# Editing a nanobody against a Mycoplasmopsis pulmonis acyl carrier protein homolog

The target was an acyl carrier protein homolog from Mycoplasmopsis pulmonis, and the binder was a nanobody (VHH). All structures and outcomes here are model predictions, and none was tested experimentally.

Target sequence: MAIKEWIITQLSKLTKNKITEESLFSEIGIDSLDLVEHVSDLEQHFDIEISDEELLNIKKVNDIIVLIEQKSK

Starting nanobody: QVQLQESGGGLVQAGGSLRLSCAASGGTFNFLAIGWFRQAPGKEREFVAASILGSDSTYYADSVRGRFTISRDNAKNTVYLEMNSLKPEDTAVYYCAAGIPRSRRYPSDIRVHFWGQGTQVTVSS

Numbering is sequential along each chain and follows no antibody scheme. The target's site comprised helical residues S32 to E37, D52, L55 and L56, with loop residues F25, S26, I30, D31 and K59, a mix of hydrophobic and mostly acidic polar groups. Each candidate was made from the template, the best design up to that point. Edited residues always belong to the binder.

## 1. S57→A

S57 in CDR2 only grazed target D31. Binding was modelled for S57→A, which neither helped nor hurt, and the template was kept. Alanine made no lasting contact, so the hydroxyl had probably contributed little.

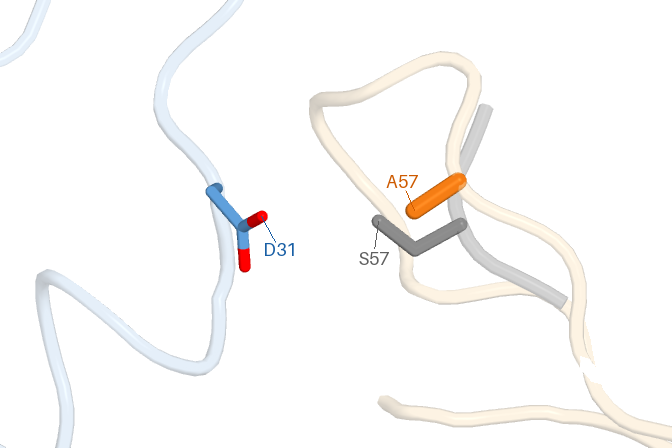
S57→A beside target D31, with the old side chain gray, the new one orange and target residues blue. In every panel, a dashed line is a polar contact in that particular model; the description keeps to bonds found in a majority of the models.

## 2. F31→R

F31 in CDR1 rested against target F25, L35, L55 and I58. The variant was predicted to associate less readily than the template and was dropped. It could not be placed reliably on the target, perhaps because a charged side chain suited this hydrophobic patch poorly.

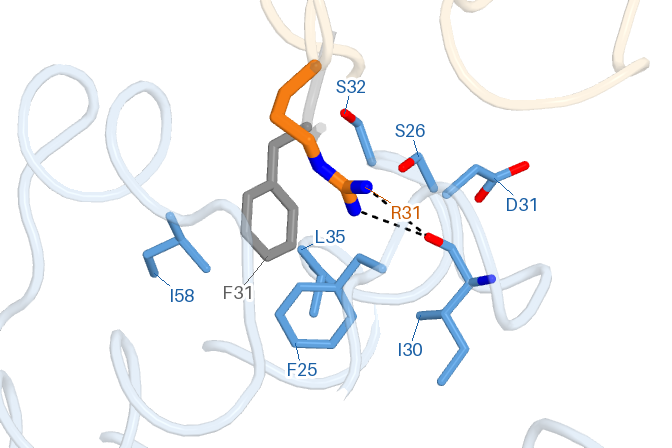
F31→R with target F25, S26, I30, D31, S32, L35 and I58.

## 3. N30→D

N30 in CDR1 lay against target F25, I58 and K59, hydrogen bonding to the latter two backbones and, through its own backbone, to S32. The computed verdict was essentially unchanged binding, so the template stayed. Aspartate merely brushed target S26, I58 and K59, and binder F31 left target L55. The contacts did not explain why these losses cost so little.

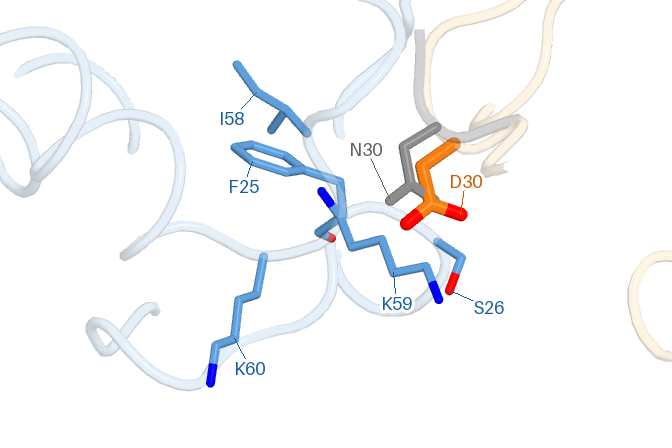
N30→D with target F25, S26, I58, K59 and K60.

## 4. L32→Q

L32 in CDR1 leaned on target L56. Glutamine hurt predicted binding and was discarded. No dependable pose emerged; a polar amide was plausibly a poor partner for the target's leucine.

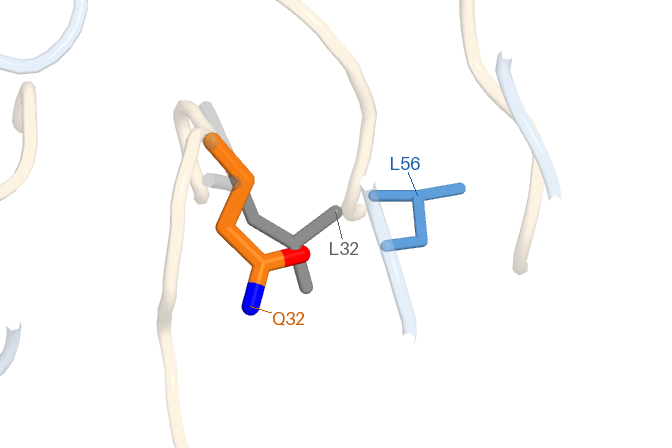
L32→Q beside target L56.

## 5. F31→L + S55→G + I100→G

F31 covered target F25, L35, L55 and I58, S55 in CDR2 hydrogen bonded to target D31, and I100 in CDR3 contacted target V36, D52 and L56. The variant was expected to associate less readily and was rejected. Its placement was uncertain. Lost hydrophobic bulk and a lost hydrogen bond could both have mattered, but no edit was isolated.

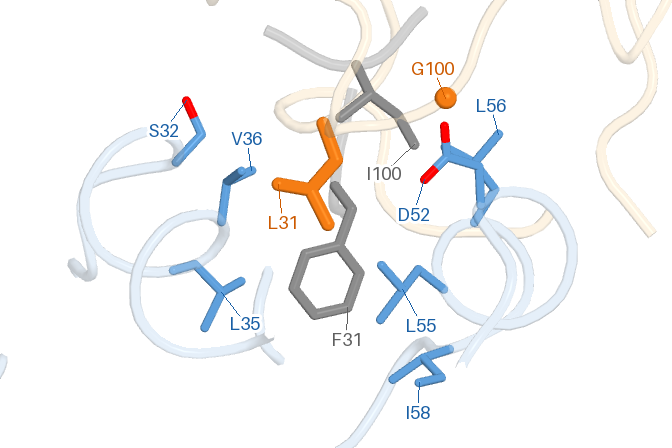
F31→L and I100→G with target S32, L35, V36, D52, L55, L56 and I58.

## 6. R111→S

R111 in CDR3 formed a salt bridge with target D52. The predicted verdict was improved binding, and this candidate became the template.

Serine scarcely reached D52, and binder R102 took over the salt bridge. Binder F31 gained contact with target V39, while binder T28 left target N57 and binder N30 lost its bond to the target's K59 backbone. Removing one arginine may have made room for a better-placed one.

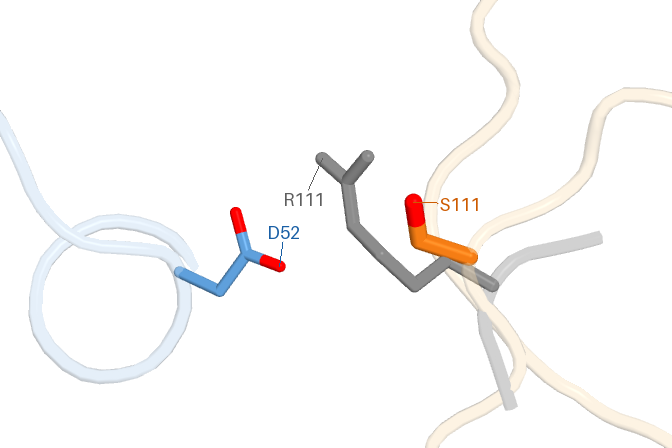
R111→S beside target D52.

## 7. L53→S

L53 in CDR2 hydrogen bonded through its backbone to target S32. Serine neither helped nor hurt modelled binding and was not adopted. The bond between the backbones survived, which suggested that it did not need leucine. The other bond to S32 disappeared, as did binder S55's bond to target D31, while binder I52 settled against D31.

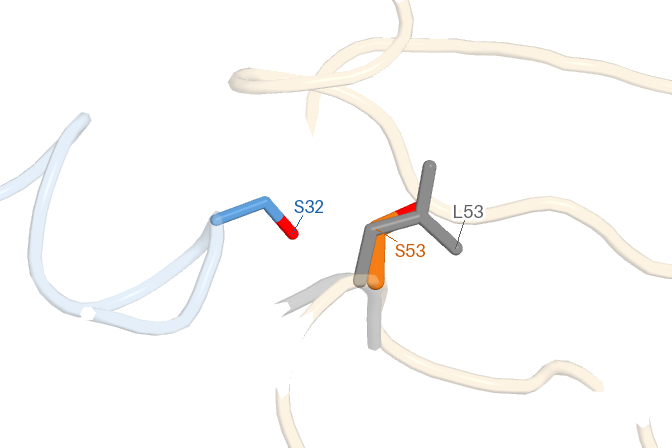
L53→S beside target S32.

## 8. F29→P

F29 in CDR1 had no persistent target contact. The variant was predicted to associate about as readily as the template, which stayed. Proline reached target L56, but binder T28 and F31 lost target K59 and V39, respectively, possibly offsetting the gain.

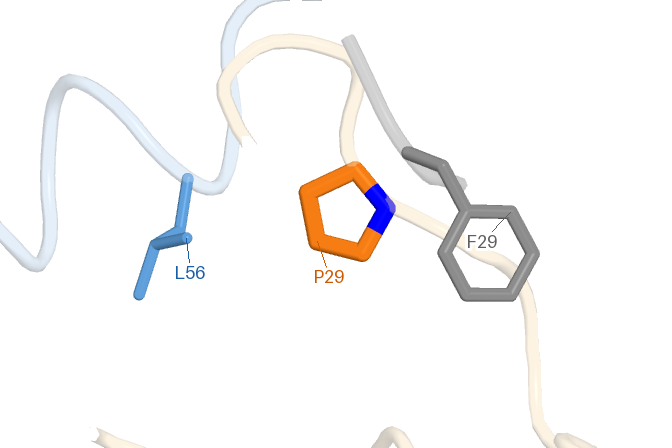
F29→P beside target L56.

## 9. G54→W

G54 in CDR2 skimmed target G29, I30, D31 and S32. The computed verdict was improved binding, and W54 joined S111 in the template.

Tryptophan lay across target F25, S26, D31, S32 and L35, probably burying surface that glycine could not cover. Binder L32 gained contact with target S32, and binder I52 with target D31. In exchange, binder T28 left target K59, and binder N30 left target F25 and the S26 backbone.

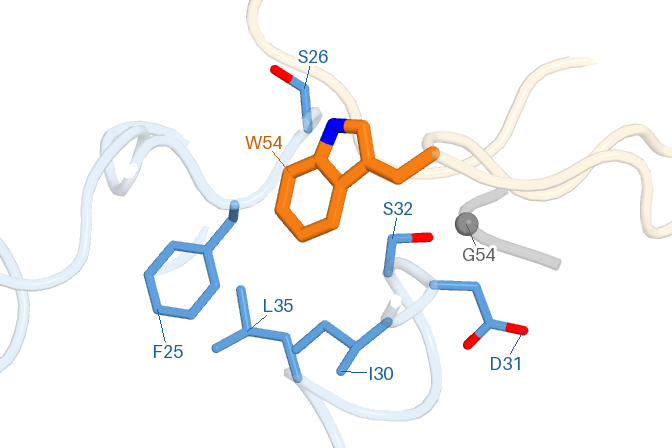
G54→W with target F25, S26, I30, D31, S32 and L35.

## 10. R104→Y

R104 in CDR3 formed salt bridges with target D31 and D34 and rested on L33. Tyrosine hurt predicted binding severely and was discarded. It contacted target L33 and E37 and hydrogen bonded to D34, but these neutral interactions apparently could not replace a positive charge among acidic residues.

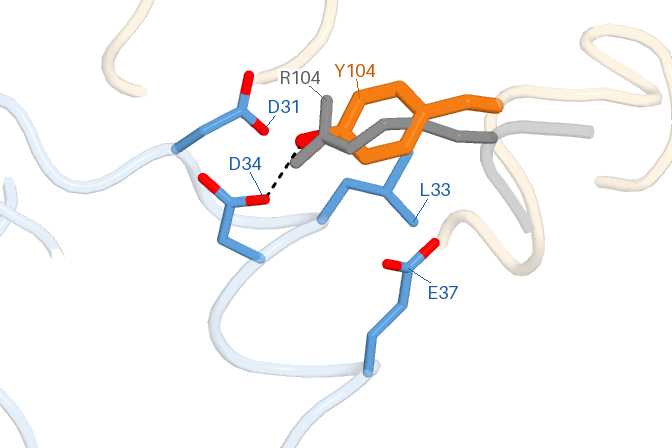
R104→Y with target D31, L33, D34 and E37.

## 11. R102→F

R102 in CDR3 held the salt bridge to target D52. The variant was predicted to associate far less readily and was dropped. Its binding mode was unresolved. With serine at binder position 111, the edit likely left D52 without an arginine partner.

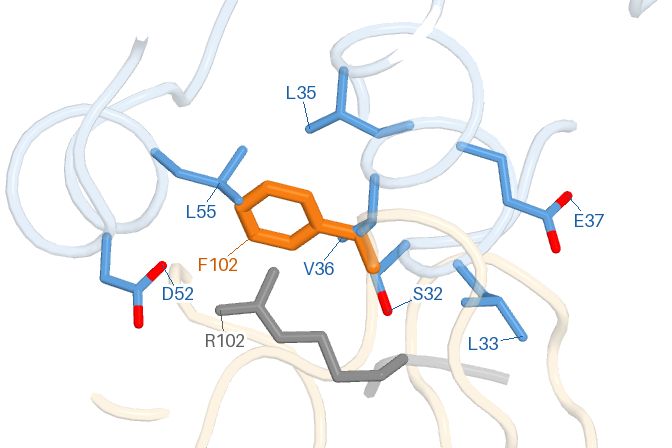
R102→F, overlaid on the template's pose, with target S32, L33, L35, V36, E37, D52 and L55.

## 12. L32→G + L53→F + R104→F

L32 contacted target S32 and L55, the backbones of both L32 and L53 bonded to target S32, and R104 paired with target D31 and D34 beside L33. The modelled verdict was greatly reduced binding, so the template stayed. No trustworthy pose was found. Losing R104's charge was a plausible cause, given candidate 10, but the edits could not be separated.

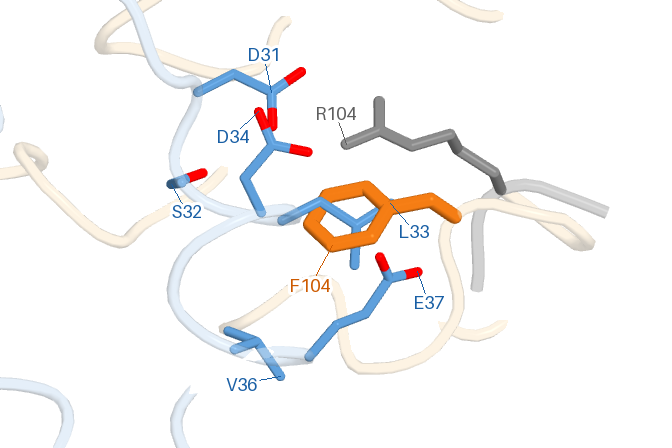
R104→F, overlaid on the template's pose, with target D31, S32, L33, D34, V36 and E37.

## 13. I100→H

I100 sat among target V36, D52, L55 and L56. Histidine hurt predicted binding badly and was rejected. The complex had no well-defined arrangement, and a flat, polar ring probably fitted this largely aliphatic surface less well than isoleucine.

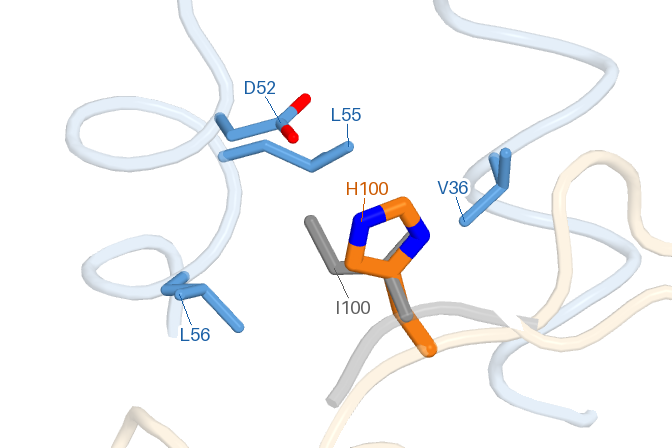
I100→H, overlaid on the template's pose, with target V36, D52, L55 and L56.

## 14. N30→D + L53→F + F114→V

N30 now hydrogen bonded to target N57, L53 bonded to the target's S32 backbone, and F114 in CDR3 had no stable target contact. The variant was predicted to associate more readily, and all three edits entered the template.

D30 formed a salt bridge with target K59, the F53 backbone added a bond to target S32, and binder L32 regained target L56. V114 stayed off the target. The charge pair may have helped, but no single edit could be credited, and N30→D alone had been neutral on the starting design.

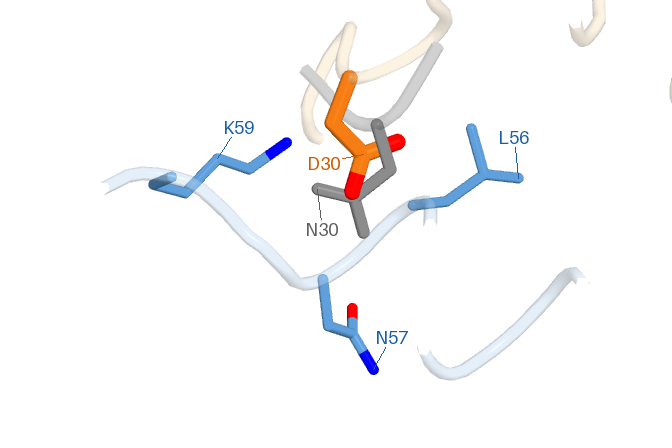
N30→D with target L56, N57 and K59.

## 15. F53→W

F53 engaged target S32 through backbone hydrogen bonds. The computed verdict was reduced binding, and phenylalanine was retained. Tryptophan kept the same bonds, so the contacts did not explain the decline.

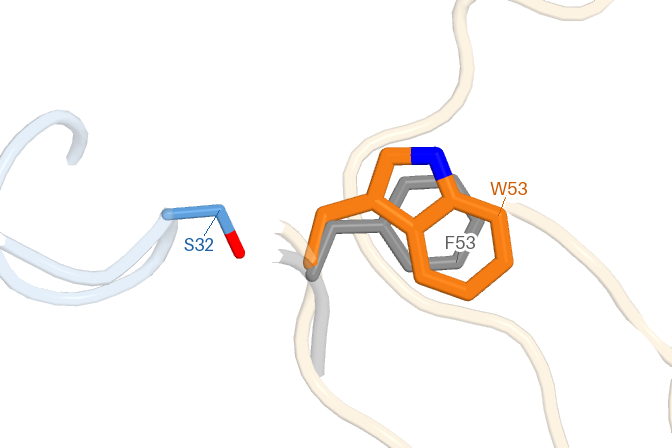
F53→W beside target S32.

## 16. S111→R

S111 made only glancing contact with target D52. Restoring arginine hurt predicted binding, so serine stayed. R111 lay against D52 and salt bridged to it, while binder R102 lost its own bridge. New bonds from binder R104 to target E37 did not compensate. As in candidate 6, the arginines seemed to compete for D52, with R102 the better partner.

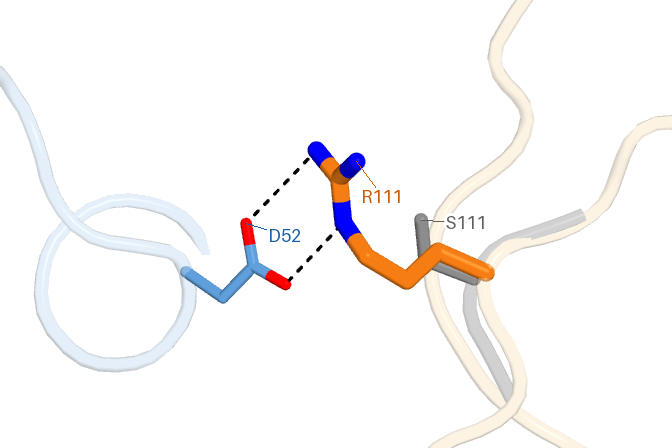
S111→R beside target D52.

## 17. F31→Y + F53→W + V114→F

F31 by now rested on target L56, F53 bonded to target S32, and V114 lacked a steady contact. The variant was expected to associate far less readily and was discarded. Y31 hardly reached L56, W53 kept the backbone bonds, and F114 remained off the target. F53→W had been unfavorable alone, but the larger drop could not be assigned to either of the other edits.

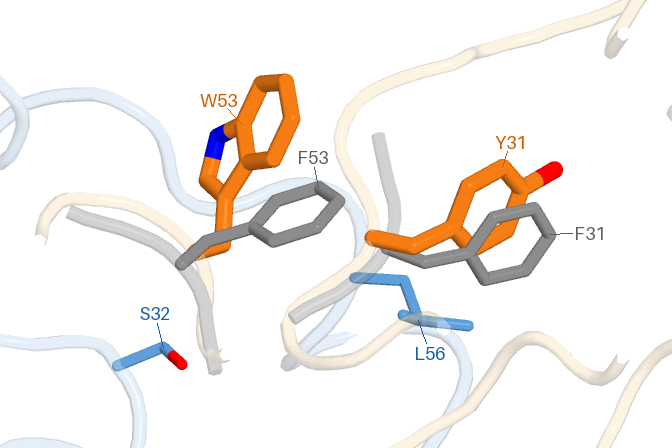
F53→W and F31→Y with target S32 and L56.

## The resulting design

Candidate 14 was the best overall, carrying N30→D + L53→F + G54→W + R111→S + F114→V. Its predicted binding was far better than that of the starting nanobody, although its interface was modelled with only moderate confidence.

Final sequence: QVQLQESGGGLVQAGGSLRLSCAASGGTFDFLAIGWFRQAPGKEREFVAASIFWSDSTYYADSVRGRFTISRDNAKNTVYLEMNSLKPEDTAVYYCAAGIPRSRRYPSDISVHVWGQGTQVTVSS

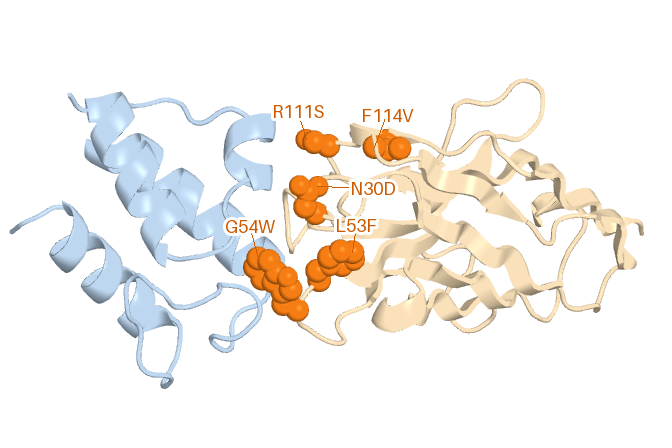
The whole final complex, with the target pale blue, the binder pale orange and side chains that differ from the start as orange spheres.

## What the target wants from a binder

The predictions favored hydrophobic cover for the target's helical patch: binder I100 on V36, L55 and L56, and binder F31 and L32 on L56. They also favored a large aromatic, binder W54, over target F25, S26 and L35. Binder position 53 held target S32 through its backbone and tolerated serine, though phenylalanine was preferred to tryptophan.

For the acidic residues, the models favored well-placed arginines: binder R104 at target D31 and D34, and binder R102 at target D52, with a small serine at binder position 111. Binder D30 paired with target K59, but its individual value remained uncertain. Binder I52, P101 and H113 also lined the interface and were never edited.

The predictions argued against polar or charged replacements for binder F31, L32 and I100, against exchanging R102 or R104 for an aromatic residue, and against a second arginine competing for target D52.